# Side Chains and Backbone at a Nanobody Interface with RraB

The ribonuclease E inhibitor RraB from Rhodobacterales presents a site with two kinds of chemistry. A helix exposes hydrophobic side chains beside polar ones, while the neighbouring strands mix acidic residues, aromatic rings and backbone groups. A binder has to cover the nonpolar surface without leaving the polar groups buried and unpaired.

Target sequence: MSWDYEFQKNVTAVTLKELRDSGDLATGAQVTLDLEFLPTDTADADACAKALRTFGYEVEIHEDGMIAASIGNVPLTLEGVWQQEERATKIALDRGYEPDGWGFWEP

Starting nanobody (VHH): QVQLQESGGGLVQPGGSLRLSCAASGSISRNPVMGWYRQAPGKQREPVAISFISGTTLYAEPVKGRFTISRDNAQNKVYLQMNSLKPEDTAVYYCWLYQGVRSSNSWGQGTQVTVSS

Co-folded model of the target and the binder:
């Protein structure tokens, strides 16, 4: 069974729409995006971290097994966020990690 | 520092119904996204239903028309009404909470749902 990228993208789309509708963020913001991944029984932390770093992410392997990947200067739009989320998710799934959502930090 | 407590799992015959409940406590924002994921043995964890505070809901294709997510925003609870249950719905169901883009996700410990004759 393949990963449901379409559902994941829809969650991101609704999340971003709700943030804009609430007035929490200005249009056109650029942020540091933090993507989080949880290990499965086939997880290879070193391989996952190495692959993510190759694509330009700053990577932290947490004591509880979570991998956090961060990348700056991301437009807070569906296109900007999904580009990073999709790429990082494909990398992580190939190394036994599943996406666990994302956050961001304003400069 | 959010705790999630699931309940309502159990054993049910095909075609039956169950209602899952999840109560969230701790440091919760005004606008949490809440929902349910599930994981069957040997499979990846998959989304089931997501509820946004606005009332927007998203359902995974296998459960559309059979499952209904609802929430009580005042009590930070989310519910999953599961009707017309099938053997392929057998899984551990996890409550999930996401507090927007400044917080990490929170997961419950899971509740077992078994659909078997």
């Amino acid at each position: 069974m393949s990963w449901d990228y379409e559902f994941q993208k829809n969650v991101t789309a609704v999340t971003l729409k709700e943030l804009r509708d609430s007035g929490d963020l200005a249009t056109g913001a650029q942020v540091t995006l933090d993507l989080e991944f949880l290990p499965t029984d086939t997880a290879d932390a070193d391989a996952c971290a190495k692959a993510l770093r190759t694509f330009g992410y700053e990577v932290e392997i947490h004591e509880d097994g979570m991998i956090a990947a961060s990348i700056g200067n991301v437009p807070l739009t569906l296109e900007g966020v999904w580009q990073q989320e999709e790429r990082a998710t494909k990398i992580a799934l190939d190394r036994g990690y599943e996406p666990d959502g994302w956050g961001f930090w304003e400069p | 520092q959010v705790q999630l407590q699931e309940s309502g799992g159990g054993l049910v015959q095909p075609g039956g119904s169950l209602r899952l409940s999840c109560a969230a406590s701790g440091s919760i924002s005004r606008n949490p996204v809440m929902g349910w994921y599930r994981q069957a043995p040997g499979k990846q964890r998959e989304p089931v239903a997501i509820s946004f505070i606005s009332g927007t809901t998203l359902y995974a294709e296998p459960v559309k028309g059979r499952f209904t997510i609802s929430r009580d925003n005042a009590q930070n609870k989310v519910y999953l009404q599961m009707n017309s249950l099938k053997p392929e719905d057998t899984a551990v169901y996890y409550c999930w909470l996401y507090q927007g883009v400044r917080s990490s996700n929170s997961w419950g410990q899971g509740t077992q749902v078994t659909v078997s004759s």

Residues are numbered sequentially along each chain, not by an antibody convention. All structures and effects on binding described here are computed, and none is measured at the bench. Each variant is built on the running best and compared with it, and every mutation is in the binder.

## CDR1 and CDR3

Once R30->K + Q99->N is made, the binder is predicted to grip the target more tightly than the starting design does. Neither position touches the target steadily, before or after. Binder K43 gains a contact with target M1, but the contacts offer little explanation. Both mutations are kept.

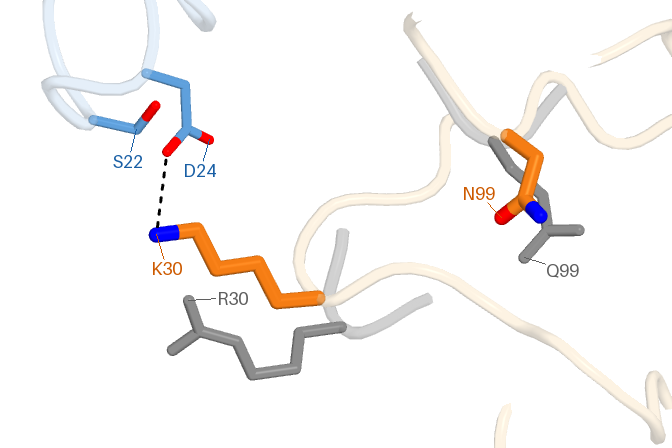
R30->K + Q99->N near target S22 and D24, with old side chains gray, new ones orange and target residues blue. These views use one predicted model apiece and draw its polar contacts as dashes; a bond that most other predictions lack is treated as absent in the text.

In the Y98->Q + S103->P variant, predicted recognition of the target improves over the running best. Binder Y98 lies against target W102 and hydrogen-bonds to its backbone, whereas Q98 only grazes target T15. At position 103, a serine without steady contacts gives way to a proline resting on target D34, E36, W102 and G103. The ring may both cover the strands and stiffen the loop, though its share is not isolated. Both mutations carry forward.

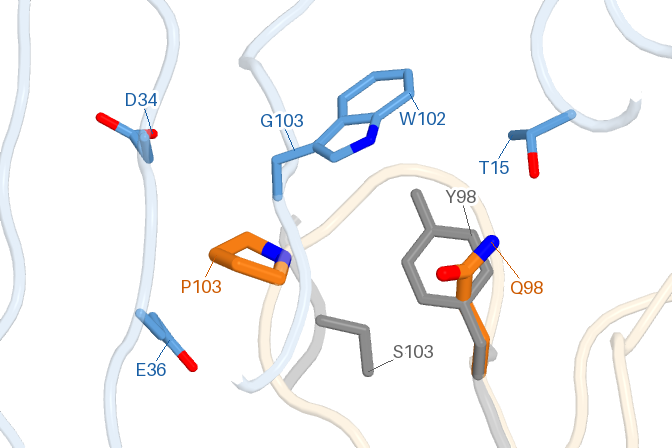
Y98->Q + S103->P with target T15, D34, E36, W102 and G103, the old binder superposed on the new pose.

The G100->A + V101->G + R102->E mutant is classed as affinity-enhancing by prediction. Binder A100 takes up contact with target L19, while G101 gives up valine's packing against target L19 and F104 but retains the backbone hydrogen bond to F104. E102 loses arginine's contacts with target F104 and W105 and merely brushes W102 and G103. In CDR1, K30 gains a salt bridge and N31 a hydrogen bond to target D24, although binder L58 leaves target V14. A slimmer loop may let CDR1 approach. All three mutations are retained.

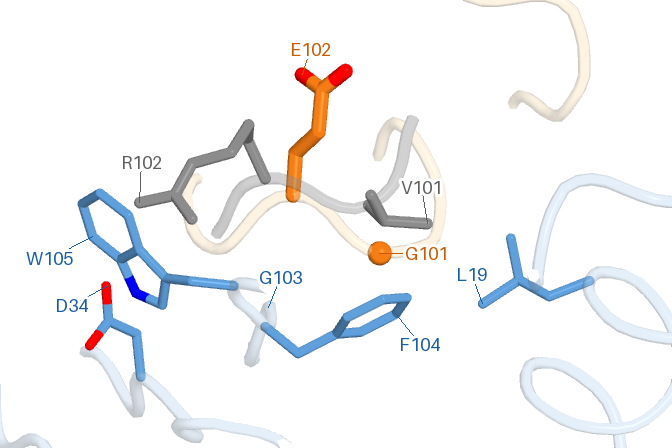
V101->G + R102->E beside target L19, G103, F104 and W105.

## The helix face and the adjoining strand

With L58->E + A100->V, the modelled grip is far looser than that of the running best. Binder L58 covers target F7, N10 and V11, but glutamate reaches only F7. V100 keeps target L19 and adds T15, while binder N31 loses its bond to target D24. A carboxylate on a largely nonpolar patch is a plausible cost, though crowding by valine could contribute. Neither mutation is kept.

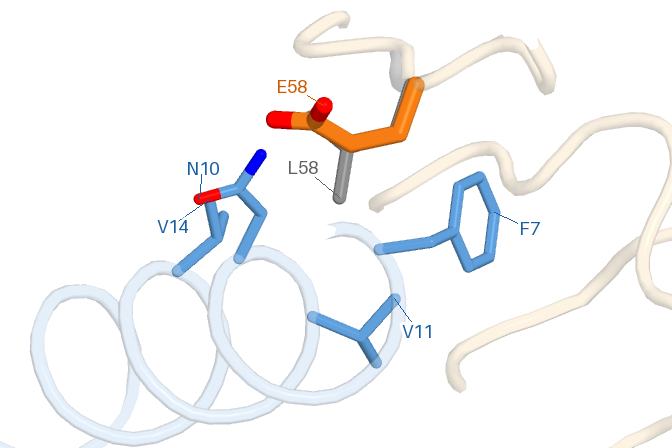
L58->E against target F7, N10, V11 and V14.

In the G101->Y variant, computed recognition is much poorer than in the running best. The tyrosine lies against target L19 and F104, but the backbone hydrogen bond to F104 disappears. Binder A100 also loses target L19, N31 loses target D24 and Q44 loses target W3. This single mutation suggests that a bulky ring props the loop away from the strand, costing more than its packing returns. Glycine stays.

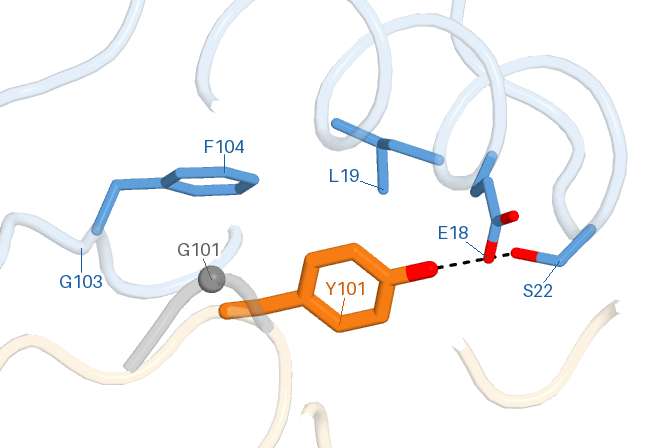
G101->Y among target E18, L19, S22, G103 and F104.

Prediction classes F52->L + S104->R as strongly affinity-reducing. Binder F52 spans target V11, V14, T15 and E18, whereas leucine reaches only V14 and E18. R104 replaces serine's hydrogen bond to target E36 with salt bridges to E36 and D64 and a contact with M66. The new charge pairs do not rescue the variant; reduced helix coverage, bulk at 104 or both may be responsible. The pair is discarded.

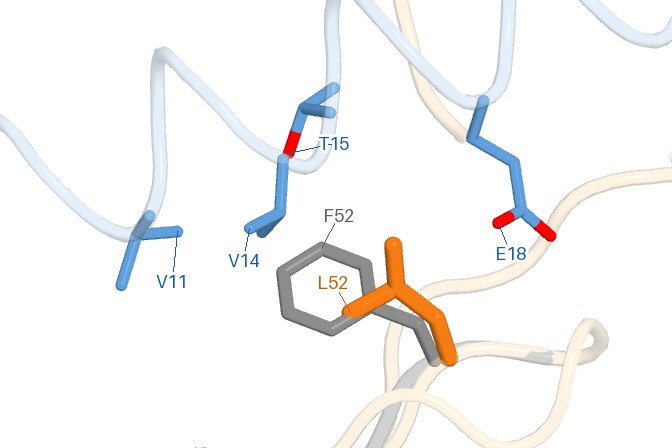
F52->L over target V11, V14, T15 and E18.

Once F52->I + Y59->P + G101->L is made, the binder is expected to hold the target far more weakly than the running best does. The model cannot place it reliably, so the new contacts are unknown. The mutations replace the ring covering the target helix, a tyrosine skimming target F7 and the glycine bonded to target F104. Any of them could be at fault, and none is kept.

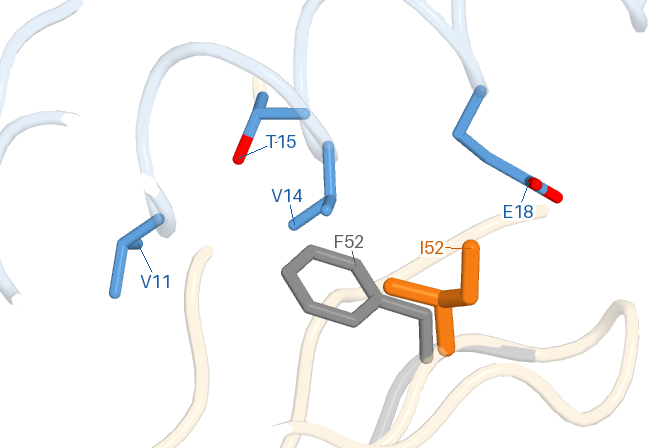
F52->I with target V11, V14, T15 and E18.

For Y59->H + G101->S + P103->L, predicted recognition falls far below that of the running best. Binder H59 skims target F7 as tyrosine does, and L103 keeps proline's contacts while adding target W102. S101, however, loses the backbone bond to target F104, and binder K30 and N31 both release target D24. Changing the glycine and proline together probably reshapes the loop. The running best is unchanged.

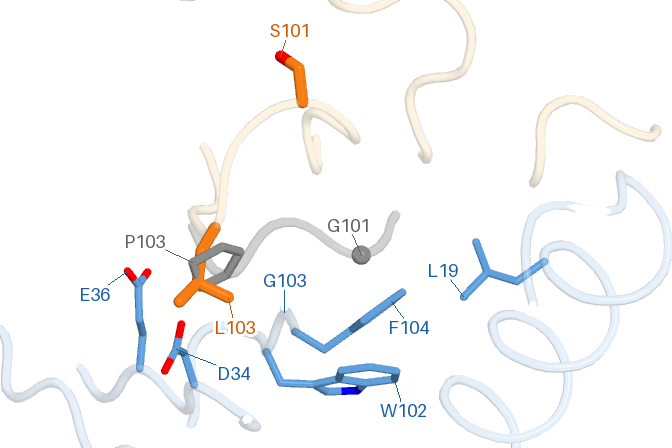
G101->S + P103->L near target D34, E36, W102, G103 and F104.

## The strand around target D100

The N105->S mutant is predicted to be affinity-enhancing. Like asparagine, binder S105 hydrogen-bonds to both the side chain and the backbone of target D100, but it no longer presses against that residue. The shorter side chain may supply the same polar pairing with less crowding. Serine is carried forward.

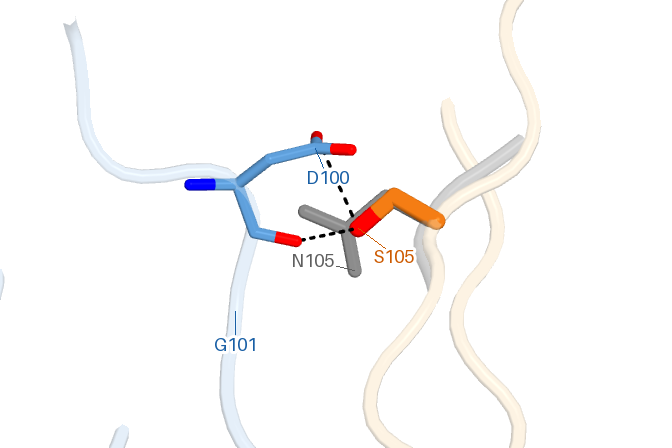
N105->S beside target D100 and G101.

With P32->A + S104->G, the binder is predicted to hold the target more tightly than the running best does. Position 32 has no steady target contact in either form. Binder S104 by now only grazes target E36 and D100, whereas G104 forms a backbone-to-backbone hydrogen bond with D100, and S105 adds a bond to D100 through its own backbone. Binder N31 also gains contact with target L19 and a hydrogen bond to S22. Glycine may let CDR3 lie closer while alanine relaxes CDR1, but the effects are not separated. Both are adopted.

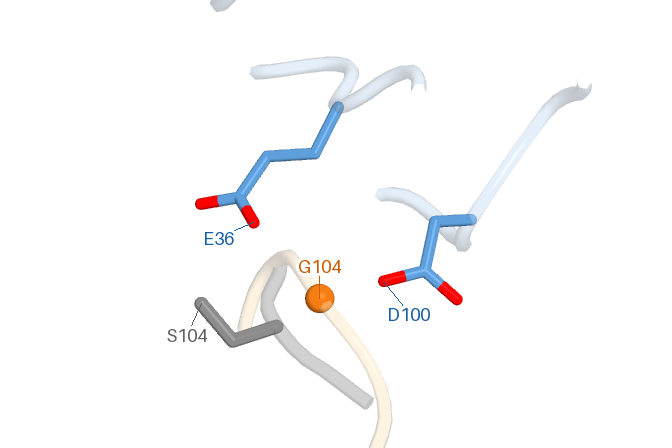
S104->G next to target E36 and D100.

In the G104->Y variant, modelled recognition is poorer than in the running best. Tyrosine reaches target M66, but backbone hydrogen bonds to target D100 are lost at both binder 104 and 105. As at position 101, a ring appears to gain side-chain contact at the expense of main-chain pairing. Glycine remains.

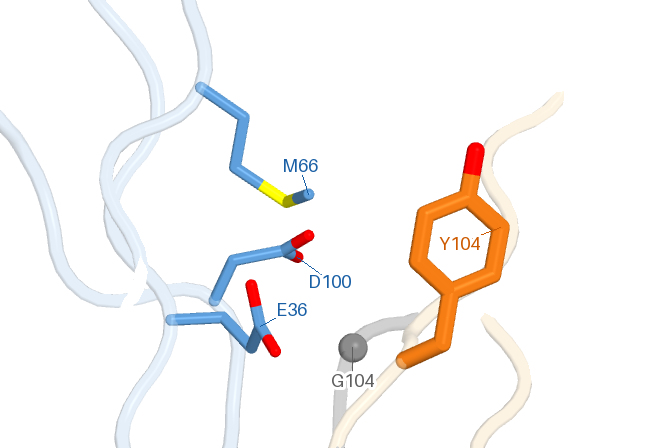
G104->Y with target E36, M66 and D100.

## CDR2 and the CDR3 strand contacts

The computed classification of I50->F + S54->D is affinity-reducing. Binder F50 touches the same target F7 and V11 as isoleucine. D54 forms a salt bridge with target K17, but sits close to the like-charged E18, which it now hydrogen-bonds through its backbone. Binder F52 also loses target T15. Repulsion where serine supplies a neutral partner is a likely cost, although the larger ring at 50 may matter too. Neither mutation is retained.

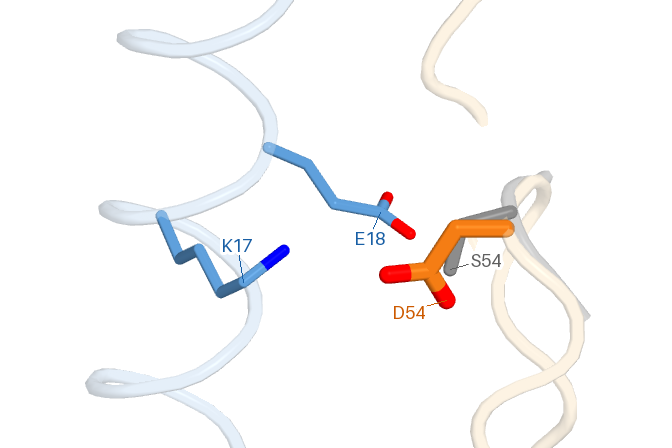
S54->D beside target K17 and E18.

Once P103->I + S105->I is made, the predicted grip is far looser than that of the running best. Binder I103 keeps proline's contacts and adds target L35 and W102. I105 rests against target D100 and G101, but all of serine's hydrogen bonds to D100 vanish, along with that of binder G104. Extra nonpolar contact seems a poor exchange for this network, and both mutations are dropped.

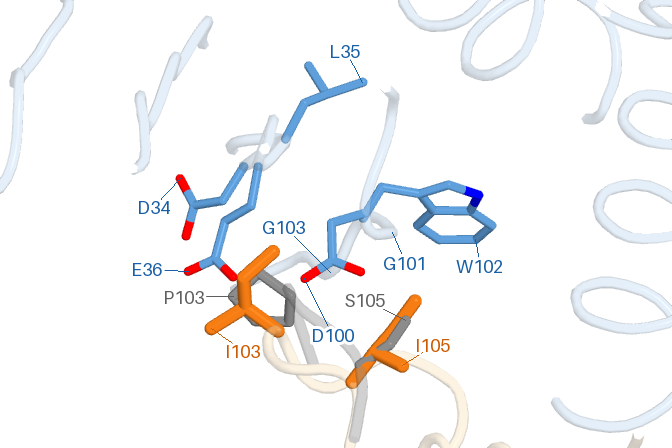
P103->I + S105->I along target D34, E36, D100, G101, W102 and G103.

In the T56->V + Q98->S variant, predicted recognition roughly equals that of the running best. Binder V56 touches target V14 as threonine does, so the hydroxyl seems dispensable. Q98, which in the running best hydrogen-bonds to the backbone of target W102, becomes a serine with no steady contact. Binder S105 loses part of its bonding to target D100, while P103 gains target W102. The running best stands.

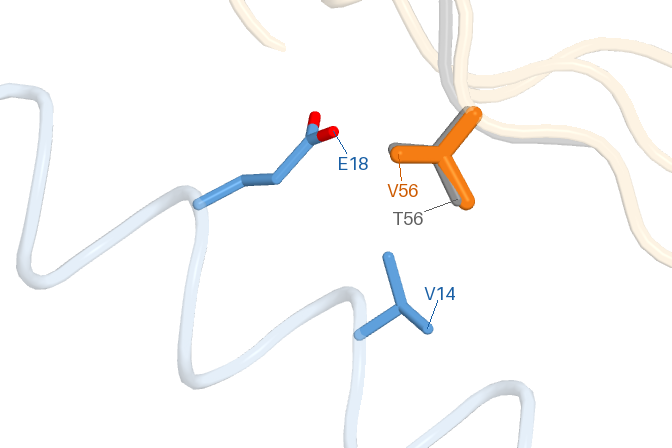
T56->V near target V14 and E18.

The Q98->R + E102->Q mutant is classed as affinity-neutral in the model. Binder R98 trades the hydrogen bond to target W102 for packing against G101 and W102. Q102 brushes target W102 and G103 just as glutamate does, and binder N31 loses its bond to target S22. Neither position appears to demand a particular charge, and the mutations are not carried forward.

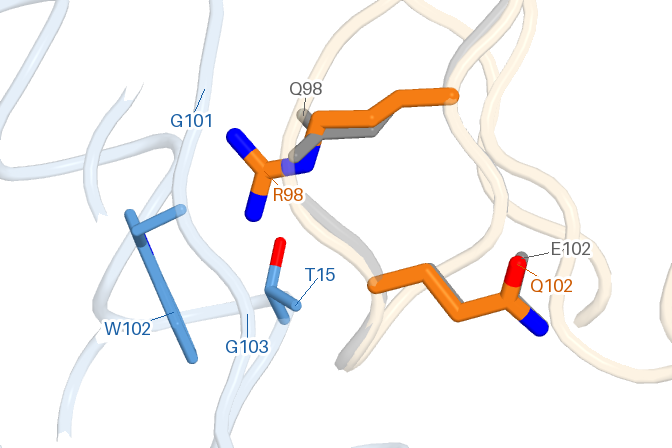
Q98->R + E102->Q with target T15, G101, W102 and G103.

With I53->L + S105->I, the binder is expected to grip far more loosely than the running best does. Either side chain at binder 53 only grazes target E18. This time I105 keeps its main-chain bonds to target D100, but the bonds made by serine's hydroxyl are gone. Both variants containing I105 fare much worse, which points to the missing hydroxyl or the added bulk, though neither tests it alone. The pair is discarded.

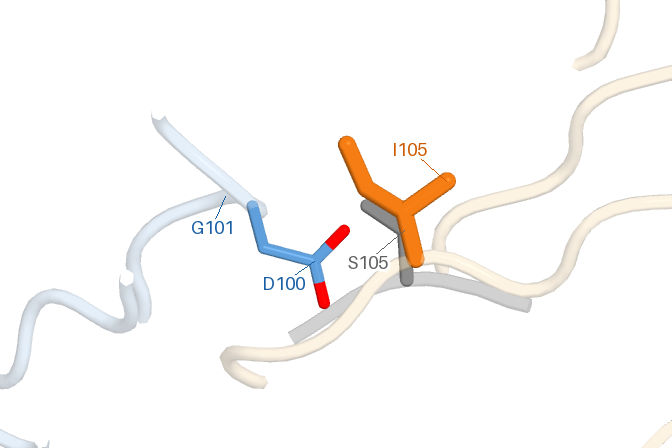
S105->I against target D100 and G101.

For G101->A + G104->S, computed recognition is poorer than in the running best. Binder A101 preserves the backbone bond to target F104 and adds side-chain contact there. S104 loses the backbone bond to target D100, and binder N31 slips off target L19. Even small side chains seem to disturb the fit, with the clearer local loss at 104. Both glycines stay.

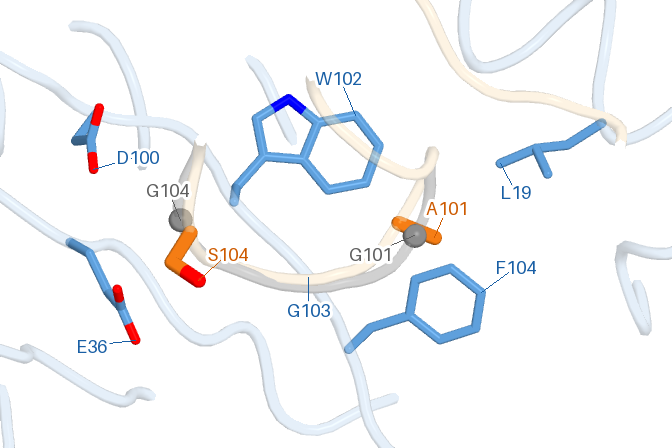
G101->A + G104->S near target L19, E36, D100 and F104.

## The assembled interface

The best design overall is the variant that introduces P32->A + S104->G. It also carries R30->K, Y98->Q, Q99->N, G100->A, V101->G, R102->E, S103->P and N105->S. Its interface is modelled with confidence, and its predicted binding is far better than that of the starting design.

Final sequence: QVQLQESGGGLVQPGGSLRLSCAASGSISKNAVMGWYRQAPGKQREPVAISFISGTTLYAEPVKGRFTISRDNAQNKVYLQMNSLKPEDTAVYYCWLQNAGEPGSSWGQGTQVTVSS

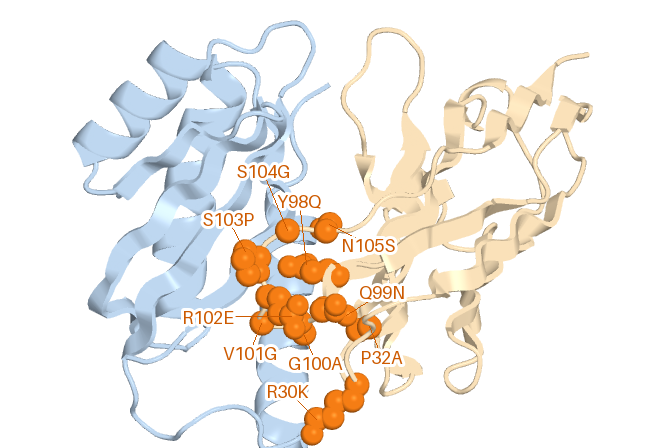
The final complex, with the target pale blue, the binder pale orange and side chains that differ from the start as orange spheres.

On the target helix, the predictions favor nonpolar cover: binder I50 and L58 over target F7 and V11, and the ring of F52 across target V11, V14, T15 and E18. They favor a neutral hydrogen-bonding residue, binder S54, beside target E18, and the CDR1 pair K30 and N31 at target D24 and S22.

Along the target strands, they favor a compact CDR3 that brings its backbone close. Binder G101 pairs with target F104, and binder G104 and S105 with target D100, which also accepts a hydrogen bond from binder W107. Binder A100 meets target L19, and P103 lies across target D34, E36 and G103. Binder positions 56, 98 and 102 appear more tolerant.

The predictions argue most directly against bulky side chains at binder 101 and 104. From combined mutations, they also disfavor isoleucine at 105, aliphatic replacements for F52, and acidic residues at 54 or 58. Added packing or a new salt bridge is not predicted to pay when it comes with lost backbone pairing or thinner cover of the helix.